Side-chain changes in a minibinder against a DUF2459 protein

The target is a DUF2459 domain-containing protein from Gammaproteobacteria, possibly a single domain of it.

Target sequence: MEAVYLLKYSTWGHHSLAFYHNQMLTEYTYGDWELFALNRRDAWTAWKNMTFLTQGALGRKSIFLKSGDSICERFIGCESVAQFLAPAEKVRLLEQKLQKDYLLNIETEVFNSKEGVFFVKHEVPYWGFHNCNHQLVEWLEFLGAKVSGRVLYDPRLIEGMVPKQKSITVLP

Starting binder: QPSPREKLHRKAAKIFEELLESTKGMSDEEKIKRFKEWKKSIKKLFKENGGLFDDDLDDRLDGLLIFVLDQ

Backbone model:
Amino acid sequence: MEAVYLLKYSTWGHHSLAFYHNQMLTEYTYGDWELFALNRRDAWTAWKNMTFLTQGALGRKSIFLKSGDSICERFIGCESVAQFLAPAEKVRLLEQKLQKDYLLNIETEVFNSKEGVFFVKHEVPYWGFHNCNHQLVEWLEFLGAKVSGRVLYDPRLIEGMVPKQKSITVLP
Amino acid sequence: QPSPREKLHRKAAKIFEELLESTKGMSDEEKIKRFKEWKKSIKKLFKENGGLFDDDLDDRLDGLLIFVLDQ
């Protein structure tokens, strides 16, 4: 079993998944290219995300994190972090896939300075039935987590899976 | 030149922008009520302008509620 971290953000009902190895925490997130990578927050961008297929984006942020450090304080807009355990082989397979997917389009990499996260274009198209929380649920279910509720537009149902905390101590 | 379909979607997005502005500072309960009323008006707009408003679009538009709540 290996620890996996679920980060909840204050905006969009957004969540991300993070992994901790060798004093490095690596966060992955999924979203729409214009909304998340380019930080375009207007109504037309929001409308397009729900009504059309748009360019997907995969975000990655790696930070040095000592045992005992607060995870949530290192991520802009983070409200809470939850830890859960998953089979180590599934964690390894998912991380390898995410790293491979990130590197596939590395030439497209941009930095979102407002979120502090690097993004690349992602092969999985973004839309109303495959948004950031749907992708998160797919990752969680691959790791063996049970997920319930409607994730499309009610982030409070997702909170039923994730304890509200400002910080979690990273385990050695 | 924008197609009639694109013009319809841009009009709907502008009405959504108006919803965002008019619901700032409201309670979550009132925002949800206004959002449901807005979605009915968008369905009417699409039908009156020859646009397709099927059950898939109706469900996808529910995803816009988070933008209203997160103001």

Nothing here is measured: all structures and effects on binding are model predictions.

1. The binder mutant p.Phe16Leu/p.Phe67Tyr is predicted to be beneficial. In helix 1, Leu16 keeps the contact with target Ala43 and adds Trp47. In helix 3, Tyr67 still lies against target Trp12, Leu35 and Ala46, adds Met50 and hydrogen-bonds to Asn49, plausibly through its new hydroxyl. Either change could account for the gain, and both enter the parent, the best design so far.

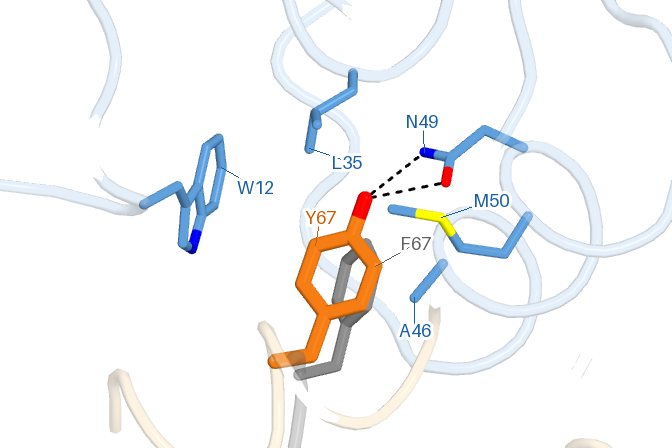
The change p.Phe67Tyr beside target Trp12, Leu35, Ala46, Asn49 and Met50, with the old side chain gray, the new one orange and the target blue. These views use one predicted model apiece and draw its polar contacts as dashes; the description keeps to bonds found in a majority of the models.

2. With p.Leu16Ile/p.Tyr67Trp, predicted binding is greatly reduced. The model cannot place the binder reliably, so no new contacts can be read. Isoleucine suits helices less well than leucine, and tryptophan lacks the hydroxyl, but their effects are confounded. The parent stays.

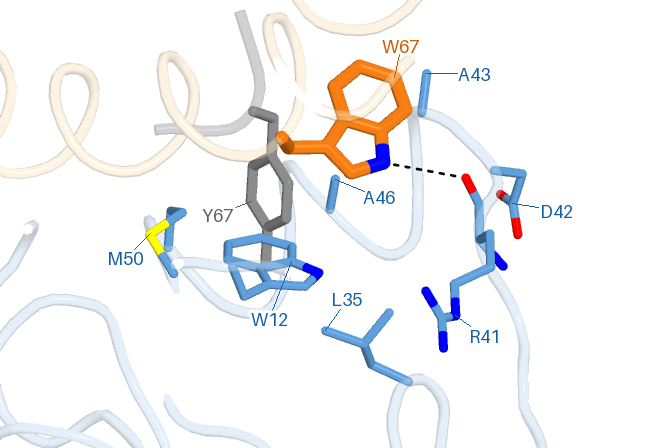
The change p.Tyr67Trp with target Trp12, Leu35, Ala46 and Met50.

3. The change p.Leu20Gly is predicted to be neutral and is not retained. Leu20, in helix 1, only grazes target Ala43, and glycine makes no persistent contact. This peripheral side chain appears dispensable.

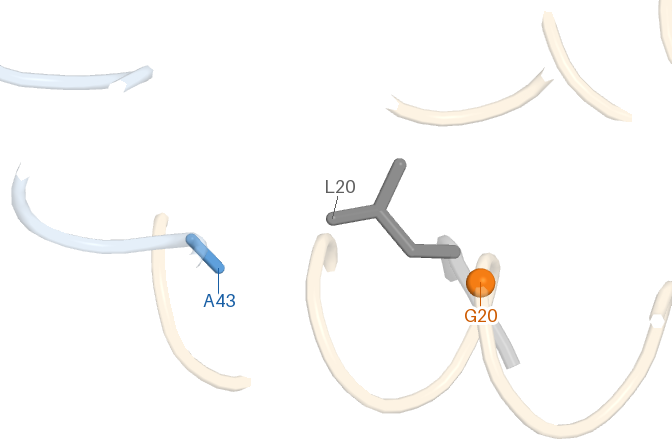
The change p.Leu20Gly near target Ala43.

4. Mutant p.Leu57Val comes out far behind in the prediction and is dropped. Leu57, in helix 3, rests on target Thr51, a contact valine fails to maintain. The shorter side chain probably lacks the reach, and its β-branching may also weaken the helix.

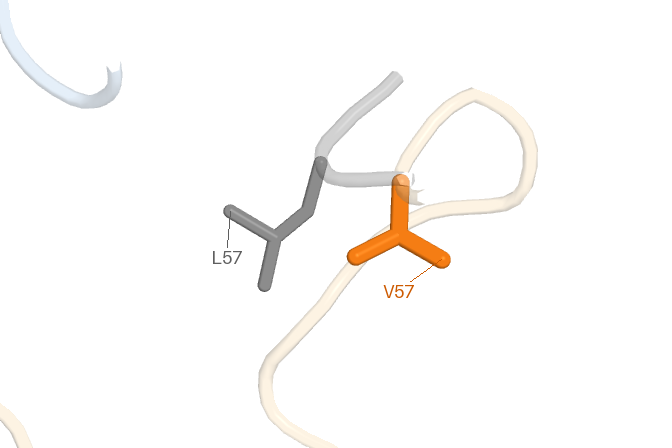
The change p.Leu57Val, with the old binder overlaid on the new pose and no target residue near enough to draw.

5. The change p.Arg60Met is superior by the score and joins the parent. Arg60, in helix 3, touches target Thr51 and Trp127 and hydrogen-bonds to the Thr51 backbone. Methionine gives up that bond but keeps both neighbours and adds Met50, Gly128 and Phe129. A flexible, uncharged chain seems to suit this largely nonpolar patch better.

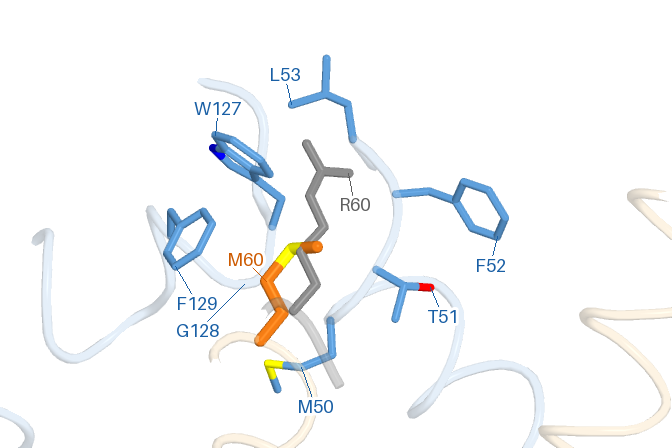
The change p.Arg60Met among target Met50, Thr51, Trp127, Gly128 and Phe129.

6. For p.Ala12Phe, the predicted effect is strongly deleterious, and alanine stays. Both residues contact target Trp47 from helix 1, so the contacts alone do not explain the loss. There may be too little room here for a ring.

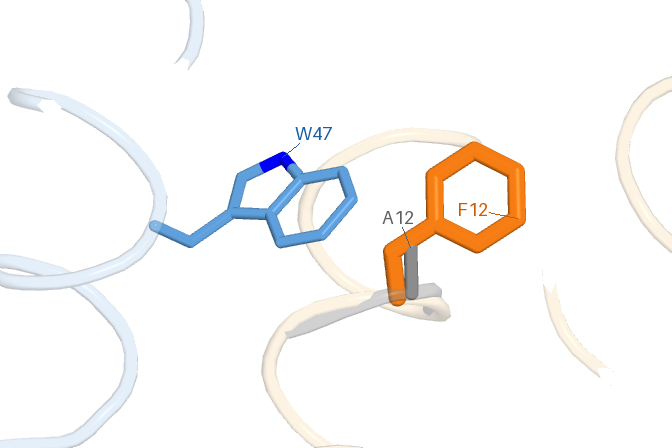
The change p.Ala12Phe against target Trp47.

7. Predicted binding is essentially unchanged by p.Leu57Phe/p.Leu69Phe, and neither change is kept. Phe57 holds target Thr51 and extends to Trp47. Near the end of helix 3, Leu69 merely brushes target Arg156, and Phe69 is just as tenuous against Tyr153 and Arg156. Both changes may be harmless, or their effects may cancel.

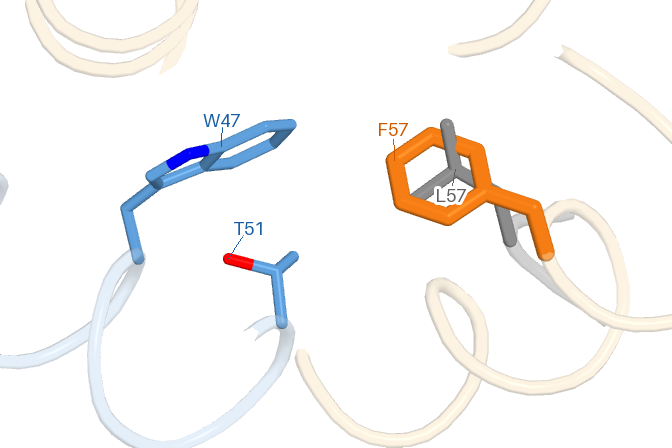
The change p.Leu57Phe with target Trp47 and Thr51.

8. Mutant p.Leu69Tyr is far inferior by the score and is set aside. Tyrosine loses the faint contact with target Arg156. Nearby, binder Ile66 trades target Trp12 for Tyr153, and binder Tyr67 loses target Ala46 and its bond to Asn49, although binder Asp70 gains a bond to the target Gly13 backbone. The cost may come indirectly, from unsettling this end of the helix.

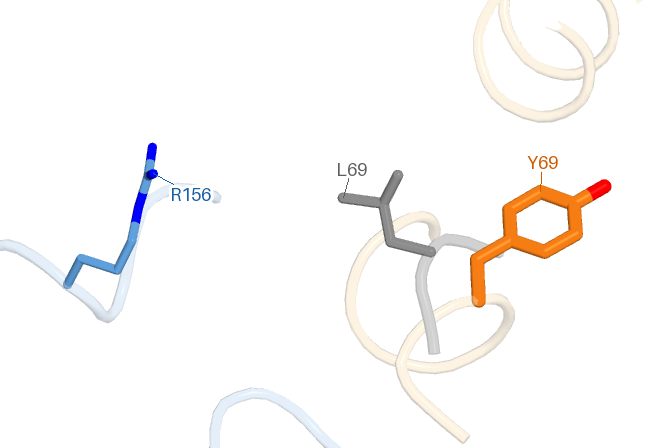
The change p.Leu69Tyr near target Arg156.

9. The pair p.Phe35Leu/p.Asp62Glu falls far behind in the prediction, leaving the parent in place. Neither residue at position 35, in helix 2, contacts the target steadily, though a smaller one could loosen the binder's own fold. In helix 3, Glu62 meets target Tyr153 where aspartate meets Ile158. Binder Tyr67 loses target Leu35 and its bond to Asn49, bonding instead to the Arg41 backbone. Neither change can be singled out.

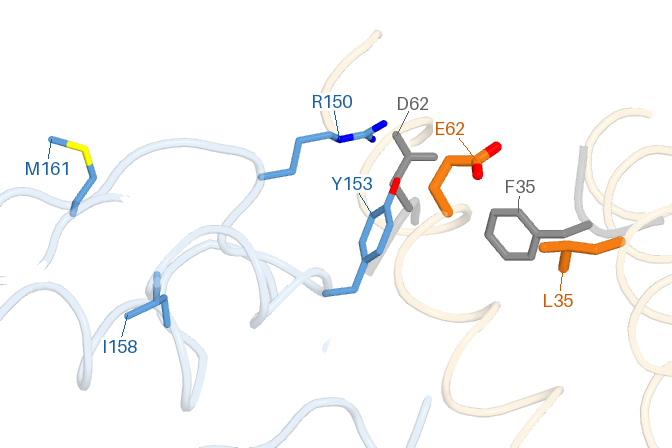
The changes p.Phe35Leu/p.Asp62Glu with target Tyr153 and Ile158.

10. Mutant p.Trp38Lys/p.Tyr67Arg is predicted to be strongly deleterious and is discarded. No dependable binding geometry emerges. In the parent, Trp38 of helix 2 lies against target Trp47, and Tyr67 against Trp12, Leu35 and Ala46. Replacing both rings with charged chains probably removes too much nonpolar packing.

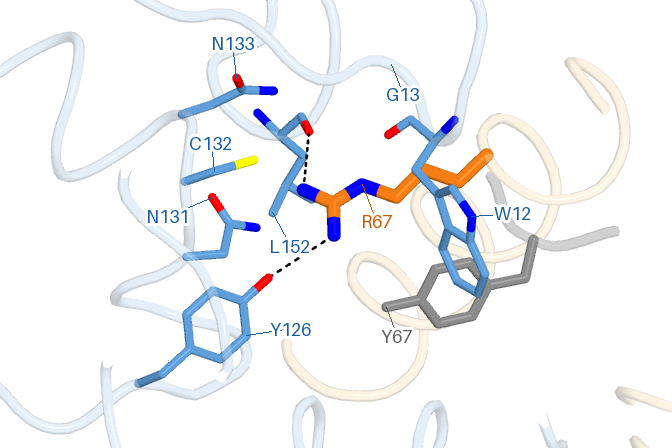
The change p.Tyr67Arg with target Trp12, Gly13, Tyr126 and Leu152.

11. On its own, p.Tyr67Trp is inferior by the score, so tyrosine remains. The indole keeps target Trp12 and Ala46 and adds Asp42 and Ala43, but loses Leu35 and the hydrogen bond to Asn49. Tyrosine's size and hydroxyl appear to fit better. The milder loss hints that Ile16 contributed in mutant 2, although the parents differ.

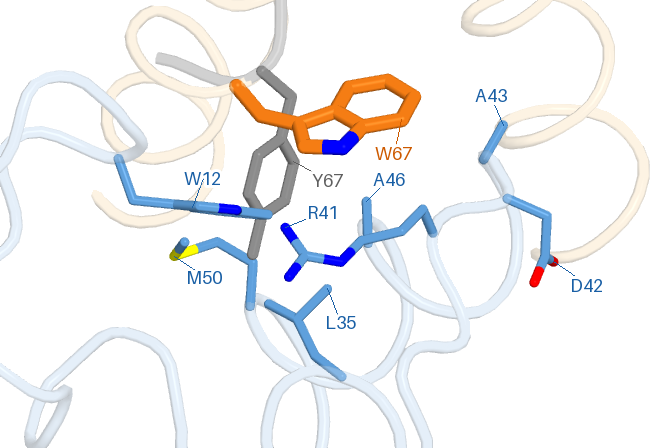
The change p.Tyr67Trp with target Trp12, Leu35, Asp42, Ala43 and Ala46.

12. Under p.Leu64Lys/p.Asp70Ser, predicted binding is sharply reduced, and the parent stands. The binder's placement becomes uncertain. Both sites lie in helix 3: Leu64 sits on target Ala46, Trp47 and Met50, while Asp70 touches Thr11 and Trp12 and hydrogen-bonds to the Trp12 backbone. A charge in the nonpolar patch is a plausible cause, but the serine may share responsibility.

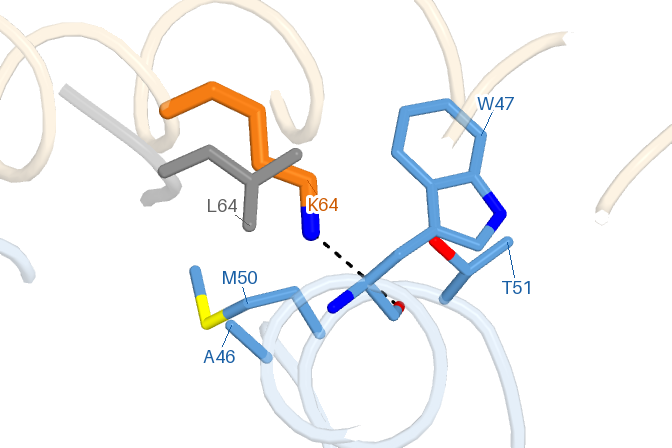
The change p.Leu64Lys with target Ala46, Trp47, Met50 and Thr51.

13. Mutant p.Asp59Pro/p.Asp62His ranks far below the parent in the prediction and is not kept. Pro59 retains target Phe129 and adds Tyr153, while His62 exchanges Ile158 for Tyr153. Elsewhere, binder Glu17, Met60 and Asp70 each lose a contact. Proline, lacking a backbone NH, may distort helix 3, though its effect is not isolated.

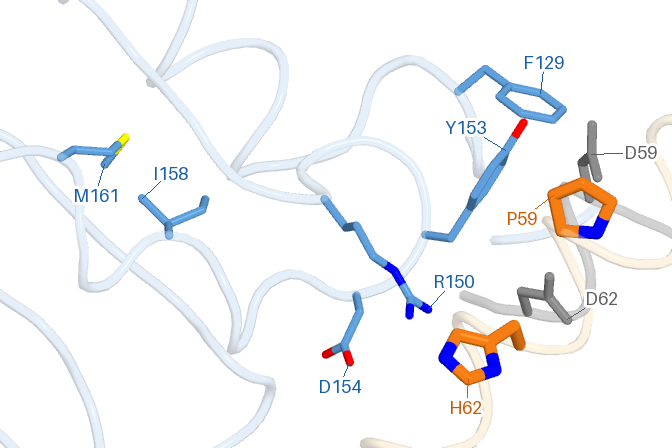
The changes p.Asp59Pro/p.Asp62His with target Phe129, Tyr153 and Ile158.

14. The combination p.Leu16Phe/p.Gly63Asn is predicted to be deleterious and is dropped. Phe16 contacts target Ala43, as leucine does. Gly63, in helix 3, scarcely meets target Met50, whereas asparagine packs against Met50, Leu152 and Tyr153 and hydrogen-bonds to the Gly128 and Tyr153 backbones. These extra contacts do not explain the decline; crowding at 63 or the reversal at 16 might.

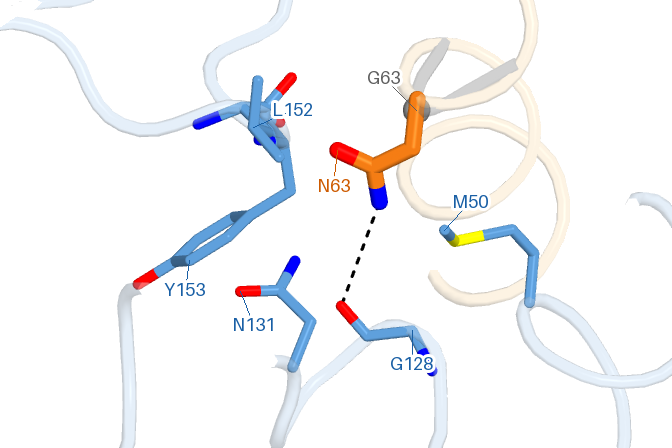
The change p.Gly63Asn among target Met50, Gly128, Leu152 and Tyr153.

15. With p.Leu16Tyr/p.Ile66Ser, the design is much inferior by the score, and the parent is retained. Tyr16 still meets target Ala43. In helix 3, Ile66 packs against target Trp12, which the small, polar serine hardly reaches. Lost cover for that ring is a likely cost, though the bulkier residue at 16 may add to it.

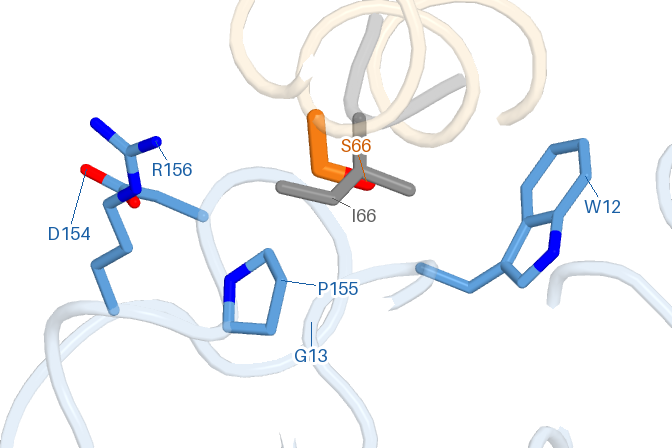
The change p.Ile66Ser with target Trp12, Gly13 and Pro155.

16. Mutant p.Leu57Phe/p.Asp59Ala comes out ahead in the prediction, and both changes are kept. Phe57 again spans target Thr51 and Trp47. Ala59 preserves the contact with target Phe129 while removing a charge beside that ring, and alanine favors helices. Binder Leu16, Ile66 and Asp70 also gain contacts with target Trp47, Tyr153 and Gly13, respectively. Mutant 7 makes Ala59 a tempting explanation, but it also carries Phe69, so the credit remains undivided.

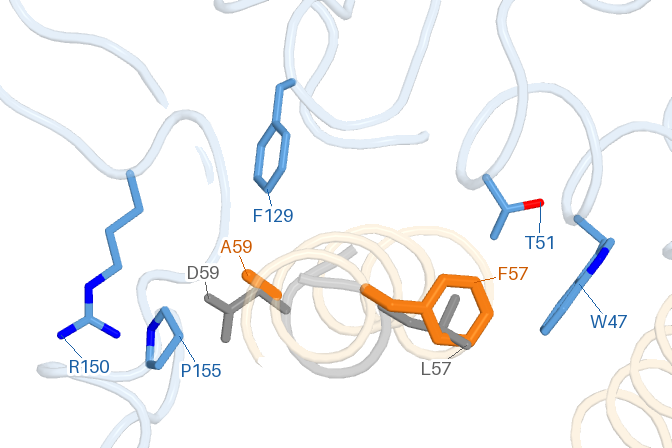
The changes p.Leu57Phe/p.Asp59Ala with target Trp47, Thr51 and Phe129.

The best design carries p.Phe16Leu/p.Leu57Phe/p.Asp59Ala/p.Arg60Met/p.Phe67Tyr. It is far superior to the starting binder by the score, and its interface is predicted with confidence.

Final binder: QPSPREKLHRKAAKILEELLESTKGMSDEEKIKRFKEWKKSIKKLFKENGGLFDDDFDAMLDGLLIYVLDQ

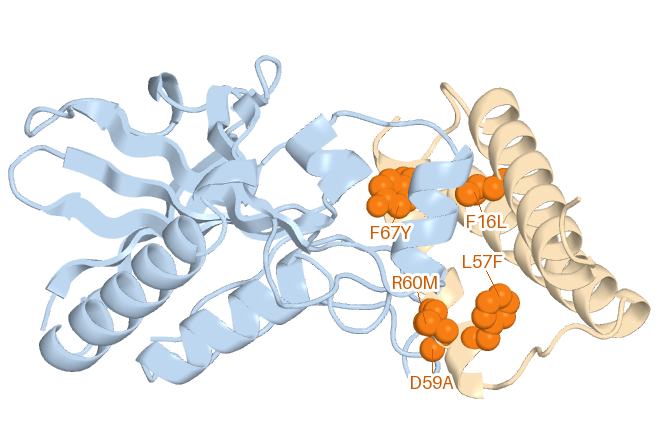
The final complex, with the target pale blue, the binder pale orange and the side chains that differ from the start as orange spheres.

The predictions favor a largely nonpolar enclosure for target Trp47, built from binder His9, Ala12, Ala13, Leu16, Trp38, Phe46, Phe57, Leu61 and Leu64, with His9 also supplying a hydrogen bond. Binder position 12 does better small, whereas 57 appears to need the reach of leucine or phenylalanine. Beside target Trp127 and Phe129, the favored binder residues are uncharged: methionine at 60 and, less certainly, alanine at 59. Around target Trp12, the best design uses hydrophobic Ile66, Tyr67 with its bond to target Asn49, and Asp70, which hydrogen-bonds to the target backbone and forms a salt bridge with Lys166.

The predictions disfavor phenylalanine at binder position 12, valine at 57, tryptophan at 67 and tyrosine at 69. On the weaker evidence of paired changes, they also argue against charges at 38, 64 and 67, proline at 59 and serine at 66.